# Antibody substitutions at the S4 domain of a ribosome quality control protein

A protein surface that mixes lysines and arginines with exposed backbone and small hydrophobic patches asks several things of a binder. It must accommodate flexible positive charges, replace the hydrogen bonds that water makes to the backbone, and cover nonpolar atoms without stranding polar ones. Here that surface belongs to the S4 RNA-binding domain of ribosome-associated protein quality control protein P2 from Bacillus subtilis, and the binder is an antibody Fv.

Target sequence: LRLDAVCASMSRQSRQKSQTLVKNGLVKVNWKVVEDPSYIVAEGDMLSIRGFGRCSLTKIEGKTKKDKWRV

Starting design: VH: QVQLVQSGAEVKKPGASVKVSCKASGYLFEYSAINWMRQAPGQGLEWMGWIIIKSGFITYADKFQGRVTFTLDTSISTAYMELSRLRSDDTAVYYCAREEWLDGTDISGLDIWGQGTLVTVSS VL: DVVMTQSPLSLPVTLGQPASISCRSSQSPPPFIEQIYLHWYLQKPGQSPQLLIYLVSNRFSGVPDRFSGSGSGTDFTLKISRVEAEDVGVYYCMQWFGLPATFGQGTKLEIK

This is the structural model for those sequences.
Amino acid sequence: LRLDAVCASMSRQSRQKSQTLVKNGLVKVNWKVVEDPSYIVAEGDMLSIRGFGRCSLTKIEGKTKKDKWRV
Amino acid sequence: QVQLVQSGAEVKKPGASVKVSCKASGYLFEYSAINWMRQAPGQGLEWMGWIIIKSGFITYADKFQGRVTFTLDTSISTAYMELSRLRSDDTAVYYCAREEWLDGTDISGLDIWGQGTLVTVSS
Amino acid sequence: DVVMTQSPLSLPVTLGQPASISCRSSQSPPPFIEQIYLHWYLQKPGQSPQLLIYLVSNRFSGVPDRFSGSGSGTDFTLKISRVEAEDVGVYYCMQWFGLPATFGQGTKLEIK
């Protein structure tokens, strides 16, 4: 999974807006700032988004499957 | 030490503009965000927006969109906030504050605040 | 905007007694969020605000352990186990799980 796609699901924002967040340094993966929107997120990774919150990839995927997420 | 020092108090007439400076020292300015808040006399805190230093990415609170401008001079580790078309209800103490966003840190929130800049707008 | 509502707005307390300040948000973060960007600040008389608690329950460096934070959903609480004279000031909660960031109205803590 690409970081920008996971951020879009987590924050319920467009993929393009999520790419902007990543490129501008607003996202951490496992406590490290990641500015590459194509970064591949692994199961169990912890994501932090300024202005939204922090959660694990497993929690995001569960939410997306249950809602039949539009992604 | 780690600090943010703001420019001095200002008295302005309605319709004018004010530009407040916020100079950082003692830390890696580029790896932070500067947030701007204000506090009217006897009132609470109001967030005006933020600027991510490294990228220059800005978010303004909707209430101030169109009247506020954030700028930087990274060569002197200084952030600026300019508020235009001043009204009497813009009288407030204006604060800058940082949020650190370094690799490996778990701290969030505004951990260093400037001393505040009183802006008085009198009719 | 997420509205933060504090109670009480005025809190007189006898030295050495506990104090509790409530902060309620008009919206909650999604239930899958594991750490909520909800912070507490103290503004002592004549001073700038200072960070006390970040991410609901984490004490900032140098903050005495008599301060604690808790909460989930829309309800958050700051507690002081034994109020001291240096605790006088106005306490603000701040949410940053929605944009714009917003503060509660403030709770003025005074020694009776």

All structures and outcomes below are a prediction model's assessment of the interface, and none comes from an experiment. Numbering runs sequentially along each chain and follows no antibody scheme. Binder residues carry the prefix VH or VL, and unprefixed residues belong to the target. Each mutant is made from, and compared with, the template, meaning the best design so far.

In the starting design, CDR-H3 lies across K28, W31 to V33 and R50. CDR-H2 covers N24 and L26, while CDR-L1 runs beside the strand from G53 to S56.

## 1. VL E34D

VL E34D ranks lower than the template. The glutamate pairs its backbone with that of R54, rests against C55 and hydrogen bonds to the backbone and side chain of S56. Aspartate keeps the charge with less reach, but the mutant cannot be placed reliably, so the cause of the drop is unresolved.

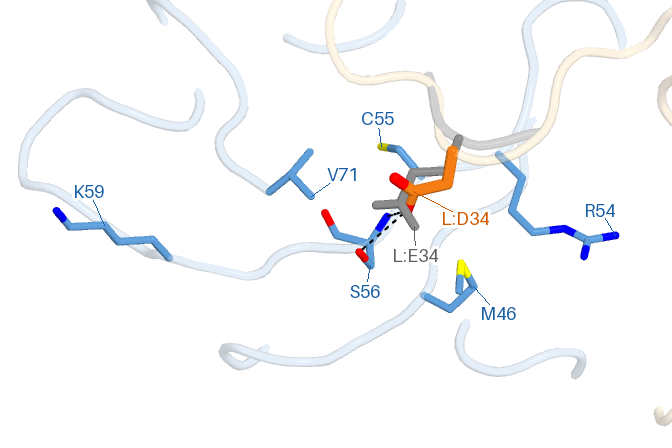
VL E34D near R54, C55, S56 and K59, with the old side chain gray, the new one orange and target residues blue. The close-ups each come from a single predicted structure, whose polar contacts are dashed; a bond that most other predictions lack is treated as absent in the text.

## 2. VH L102W and VL Y37K

Combining VH L102W with VL Y37K is predicted to weaken binding greatly. In the template, the VH L102 backbone hydrogen bonds to K28, and VL Y37 lies against R50 and G53. The mutant has no dependable pose. A bulky indole might distort CDR-H3, or lysine might be repelled by R50, but neither substitution can be blamed individually.

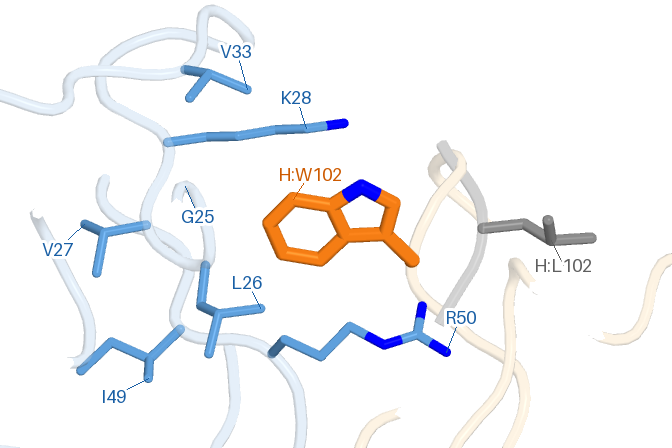
VH L102W near L26, K28, V33 and R50, with the old binder laid onto the new pose.

## 3. VH F57G and VH D103E

The mutant with VH F57G and VH D103E ranks about level with the template, which is retained. Removing the ring reduces packing on N24 and L26 to a glancing contact with N24. VH E103 still lies against K32 but lacks the aspartate's hydrogen bond to the V33 backbone. Gains elsewhere, including a salt bridge from VL E34 to K59, may offset these losses.

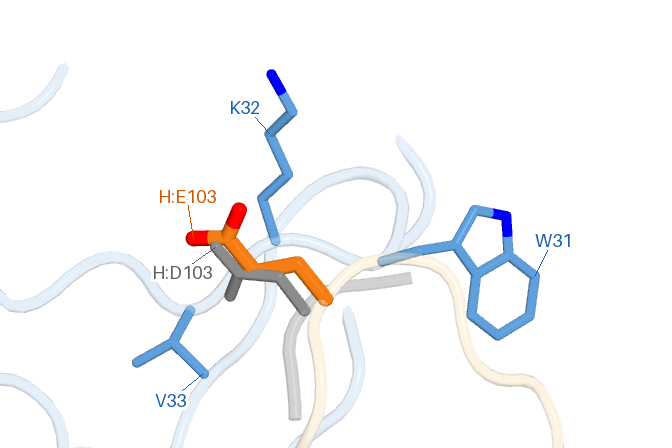
VH D103E beside W31, K32 and V33.

## 4. VH S55N and VL E34Y

With VH S55N and VL E34Y, the Fv is probably less likely to bind, by the model. VH S55 originally hydrogen bonds to N24, and VL E34 engages the strand from R54 to S56. Trading an acid for a large neutral ring may suit this basic region poorly, although the new pose is too uncertain to interpret and the asparagine could also contribute.

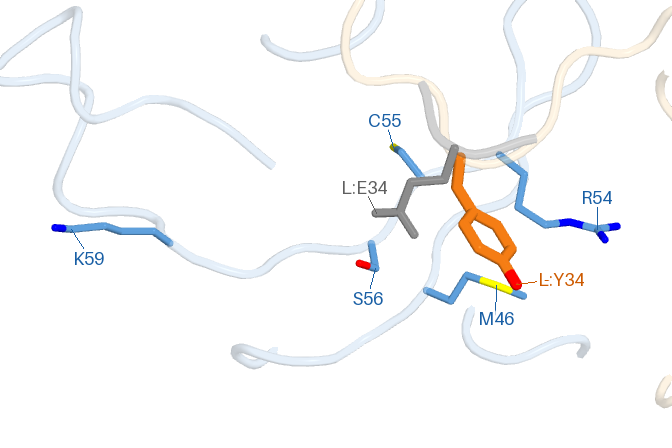
VL E34Y with R54, C55, S56 and K59.

## 5. VH E99D and VL Q35E

VH E99D plus VL Q35E leaves predicted binding about unchanged, and neither is kept. The shorter VH acid retains its salt bridge to R50 but loses a backbone hydrogen bond to it. VL E35 preserves the backbone pairing with R54 and replaces the glutamine's side-chain hydrogen bond with a salt bridge. Each arginine therefore still has a partner, which may explain the tie.

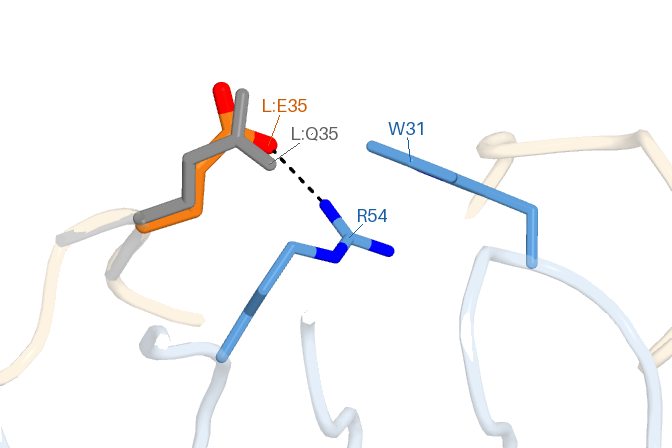
VL Q35E next to W31 and R54.

## 6. VH E30K and VL P100S

VH E30K together with VL P100S ranks higher, and this mutant becomes the template. Neither position makes steady contact with the target before or after. Elsewhere, VH K54 gains a salt bridge to target E35, VL P30 meets R12, and VH F57 shifts from L26 to T20, while VH W50 leaves L26. The benefit is presumably indirect, perhaps arising from loop shape, and this comparison cannot divide it between the substitutions.

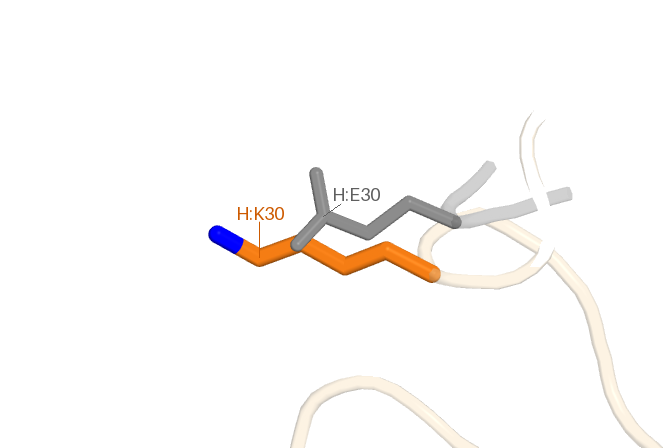
VH E30K, with no target residue close enough to be drawn.

## 7. VL F32Y and VL W96E

By the model, VL F32Y with VL W96E is about as likely to bind as the template, which stays. Tyrosine keeps the phenylalanine's packing on M10 and C55, reaches W69, and adds hydrogen bonds to R12 and the backbones of S9 and M10. VL E96, however, only grazes R50 and G51, whereas the tryptophan lies against R50. Gain and loss may cancel, or both may be minor.

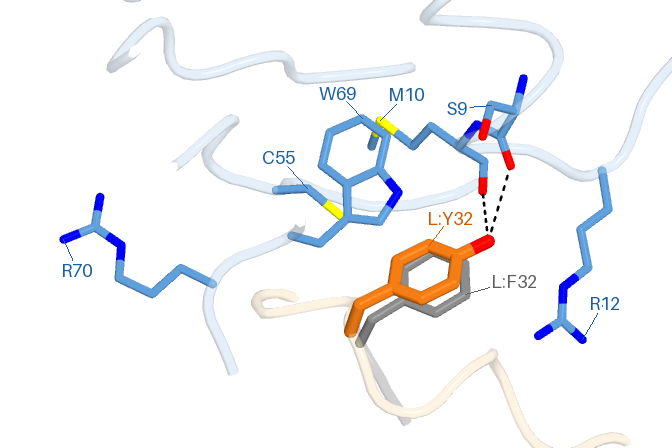
VL F32Y among S9, M10, R12, C55 and W69.

## 8. VH F57D and VL W96Y

The ranking hardly moves with VH F57D and VL W96Y, so the template stands. The aspartate exchanges the ring's contact with T20 for a hydrogen bond to N24. The tyrosine covers R50, as the tryptophan does, and also touches G51. An aromatic side chain appears dispensable at VH position 57.

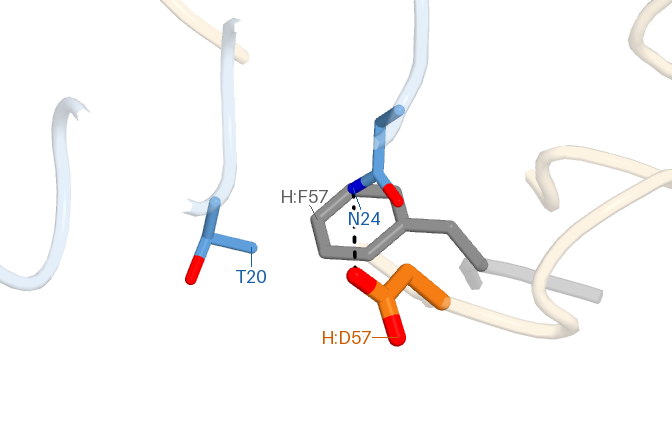
VH F57D beside T20 and N24.

## 9. VH L102T and VL Y37I

VH L102T and VL Y37I make no clear difference to predicted binding and are not carried forward. Threonine keeps the leucine's hydrogen bond to K28, as is reasonable for a bond made by the binder's backbone. Isoleucine gives up the tyrosine's contact with R50 but lies along G51, F52 and G53, suggesting that an aliphatic group can also cover this glycine-rich stretch.

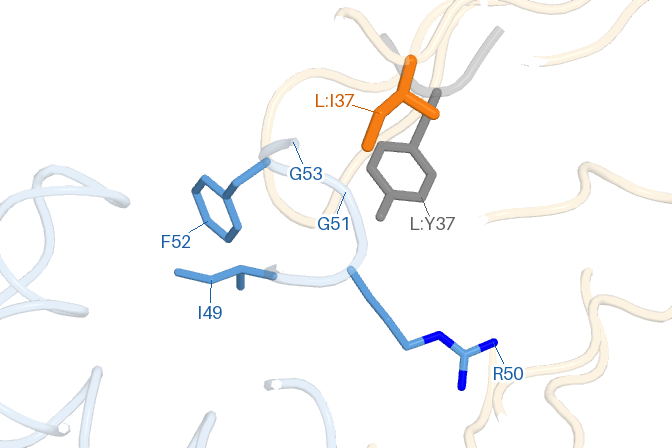
VL Y37I alongside R50, G51, F52 and G53.

## 10. VL S100P

Restoring the original proline with VL S100P ranks lower. Neither residue holds a steady target contact, yet VH S55 loses its hydrogen bond to N24, VH F57 leaves T20, and VH I52 moves from L26 to R50. This single substitution shows that the serine contributes to the template's rank, and it stays. Proline's restricted backbone may alter CDR-L3 and thereby the seating of the Fv.

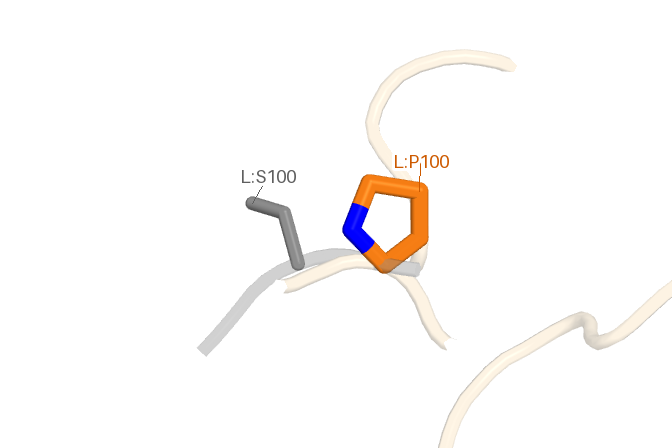
VL S100P, with no target residue near enough to appear.

## 11. VH I53L

VH I53L is predicted to strengthen binding and enters the template. Neither isomer touches the target consistently. However, VH Y31 in neighbouring CDR-H1 now rests on G25 and V33 and hydrogen bonds to target E35, while VL W96 loses contact with R50. Moving the side-chain branch away from the backbone plausibly lets the adjacent loops settle differently.

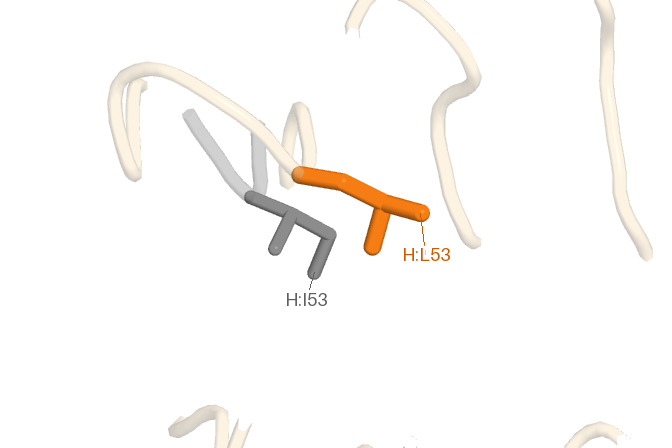
VH I53L, with no target residue within drawing range.

## 12. VL W96H and VL L99Q

Pairing VL W96H with VL L99Q gives a rank similar to the template's, and the pair is dropped. Histidine touches G51 just as tryptophan does. Glutamine keeps the leucine's contact with L21, exchanges F52 for L26 and hydrogen bonds to the R50 backbone. The cost of desolvating a polar group, or the loss of the bond from VH W101 to the G25 backbone, may absorb any gain.

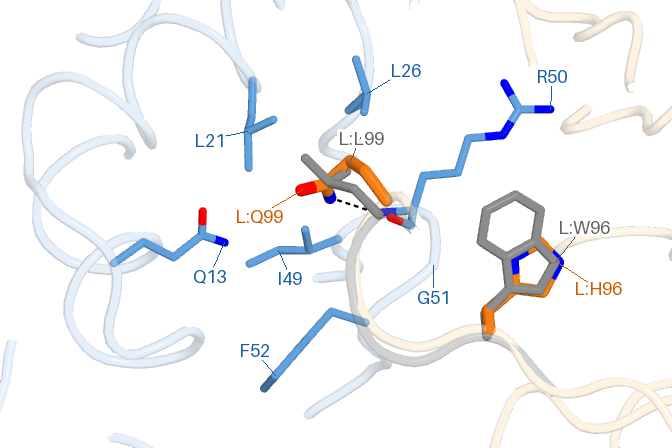
VL L99Q and VL W96H near L21, L26, R50, G51 and F52.

## 13. VH E99D and VL Q35E

On the current template, VH E99D with VL Q35E again leaves the modelled likelihood of binding about the same, and is not adopted. Aspartate preserves the glutamate's salt bridge and backbone hydrogen bond to R50. VL E35 forms a salt bridge with R54 but loses the glutamine's hydrogen bonds, including the backbone pairing. VH D106 also loses its bridge to R54, so the arginine in effect swaps one acid for another.

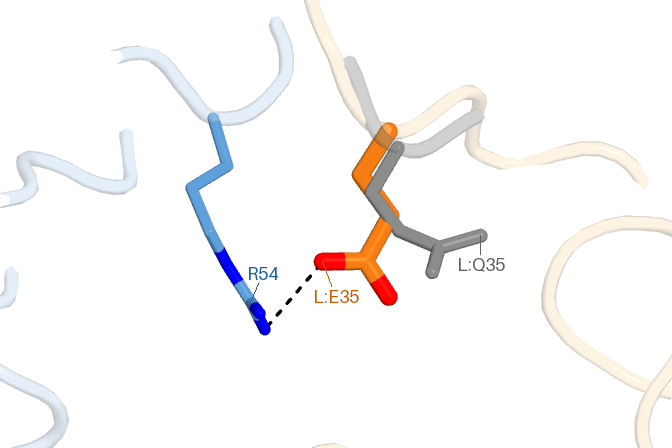
VL Q35E beside R54.

## 14. VH D103E and VH T105W

VH D103E with VH T105W ranks slightly higher, and both pass into the template. Their contacts are unchanged: VH E103 lies against K32 and hydrogen bonds to the V33 backbone, while the VH W105 backbone bonds to K28. Nearby, VH I107 gains contact with R50 and VH W101 leaves I49. These shifts do not clearly explain the small gain or assign it to either substitution.

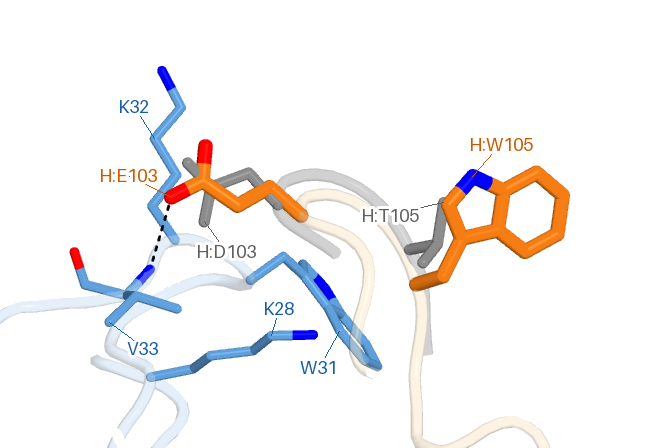
VH D103E and VH T105W with K28, W31, K32 and V33.

## 15. VL Q35E

Alone, VL Q35E makes the Fv less likely to bind, by the model. A salt bridge replaces the glutamine's backbone and side-chain hydrogen bonds to R54, while VH D106 loses its own bridge and VH I107 leaves R50. The acids may compete for the arginine. Because a similar exchange is tolerated alongside VH E99D in mutant 13, its cost seems to depend on the surrounding sequence.

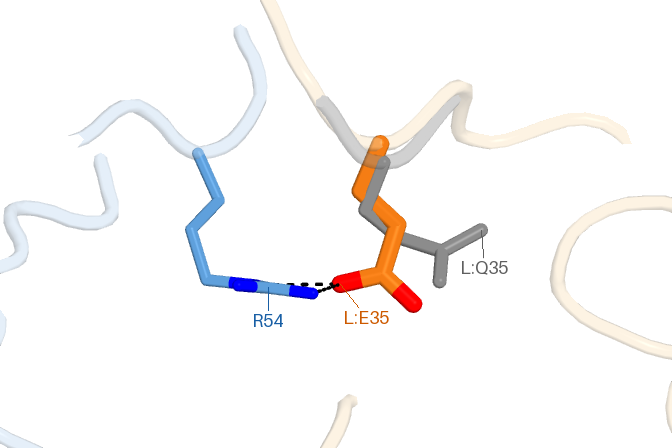
VL Q35E and target residue R54.

## 16. VH S55T and VL E34V

Binding is predicted to weaken with VH S55T and VL E34V. Threonine still touches N24, hydrogen bonding to its side chain instead of its backbone. Valine keeps the backbone pairing with R54 but lacks the glutamate's hydrogen bonds to S56, packing on C55 and salt bridge to K59. Loss of the carboxylate is a plausible cause, although the valine is not tested alone.

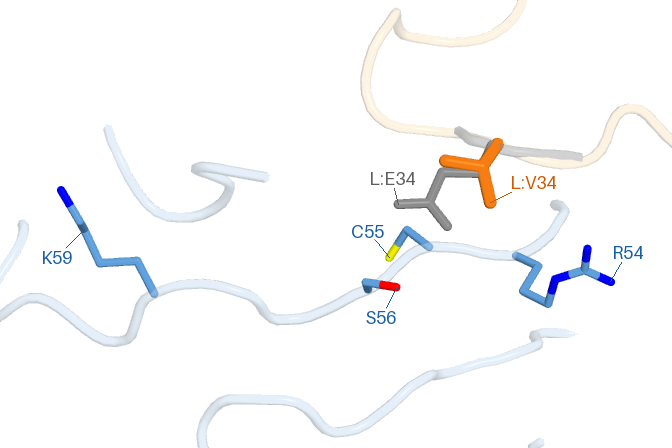
VL E34V near R54, C55, S56 and K59.

## 17. VH W101E

VH W101E ranks far lower than the template. The indole spreads over L26, V27, K28, S48 and R50, whereas glutamate offers only a salt bridge to K28. The backbone hydrogen bonds from VH E99 to R50 and from VH L102 to K28 also disappear. The broad ring probably both covers nonpolar surface and positions CDR-H3, which a complementary charge fails to do here.

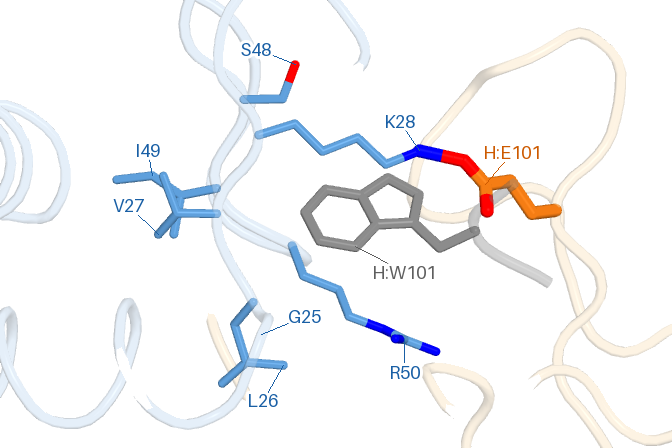
VH W101E facing L26, V27, K28, S48 and R50.

## 18. VL E34D

VL E34D now ranks about equal to the template, which keeps its glutamate. Aspartate loses the hydrogen bonds to S56 but retains the R54 backbone pairing, C55 contact and K59 salt bridge. The contrast with mutant 1 suggests that tolerance of the shorter acid depends on the rest of the interface, perhaps on access to K59, which VL E34 does not engage in the starting design.

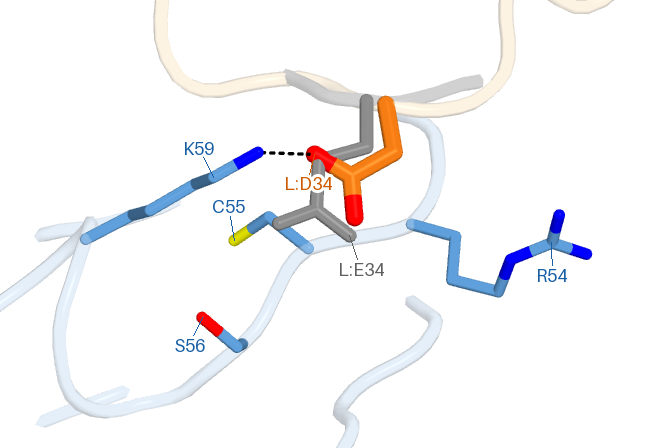
VL E34D alongside R54, C55, S56 and K59.

## The resulting design

The best design overall is mutant 14, carrying VH E30K, VH I53L, VH D103E, VH T105W and VL P100S. It ranks far higher than the starting design, and its interface is predicted with moderate confidence.

Final sequence: VH: QVQLVQSGAEVKKPGASVKVSCKASGYLFKYSAINWMRQAPGQGLEWMGWIILKSGFITYADKFQGRVTFTLDTSISTAYMELSRLRSDDTAVYYCAREEWLEGWDISGLDIWGQGTLVTVSS VL: DVVMTQSPLSLPVTLGQPASISCRSSQSPPPFIEQIYLHWYLQKPGQSPQLLIYLVSNRFSGVPDRFSGSGSGTDFTLKISRVEAEDVGVYYCMQWFGLSATFGQGTKLEIK

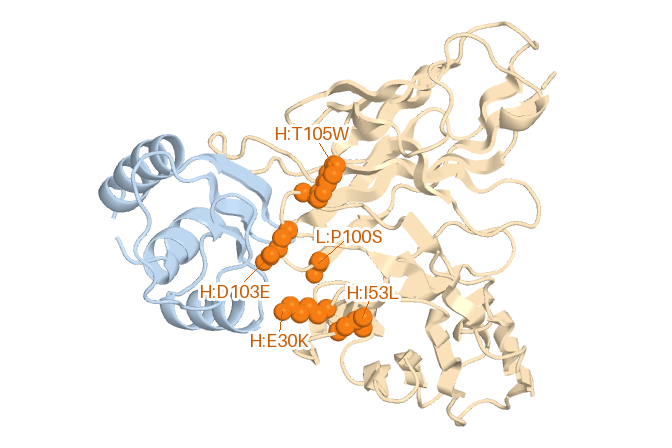
The whole final complex, with the target pale blue, the binder pale orange and side chains that differ from the start as orange spheres.

## What the target asks of a binder

The predictions favor a broad aromatic side chain at VH W101, covering L26 to K28 and R50, with acids arranged around it: VH E99 for R50, VH D106 for R54 and VL E34 for K59. Aspartate can serve at VH position 99, at least alongside VL Q35E, while glutamate is the more dependable choice at VL position 34. Neutral VL Q35 suits R54, and VH Y31 and VH K54 meet the acidic target E35. Backbone hydrogen bonds from CDR-H3 and CDR-L1 run through the modelled interface.

The clearest gains come from positions without steady target contact, with leucine favored at VH 53 and serine at VL 100. Within the pairs tested, VH 57 and VL 96 accept varied side chains, and extra hydrogen bonds do not reliably raise the rank.

The predictions argue against replacing VH W101 with an acid, adding an acid at VL 35 alone, or restoring proline at VL 100. On the weaker evidence of paired substitutions, they also disfavor uncharged replacements for VL E34 and the combination of VH L102W with VL Y37K. Basic as this surface is, negative charge appears useful only where it leaves packing and backbone pairing intact.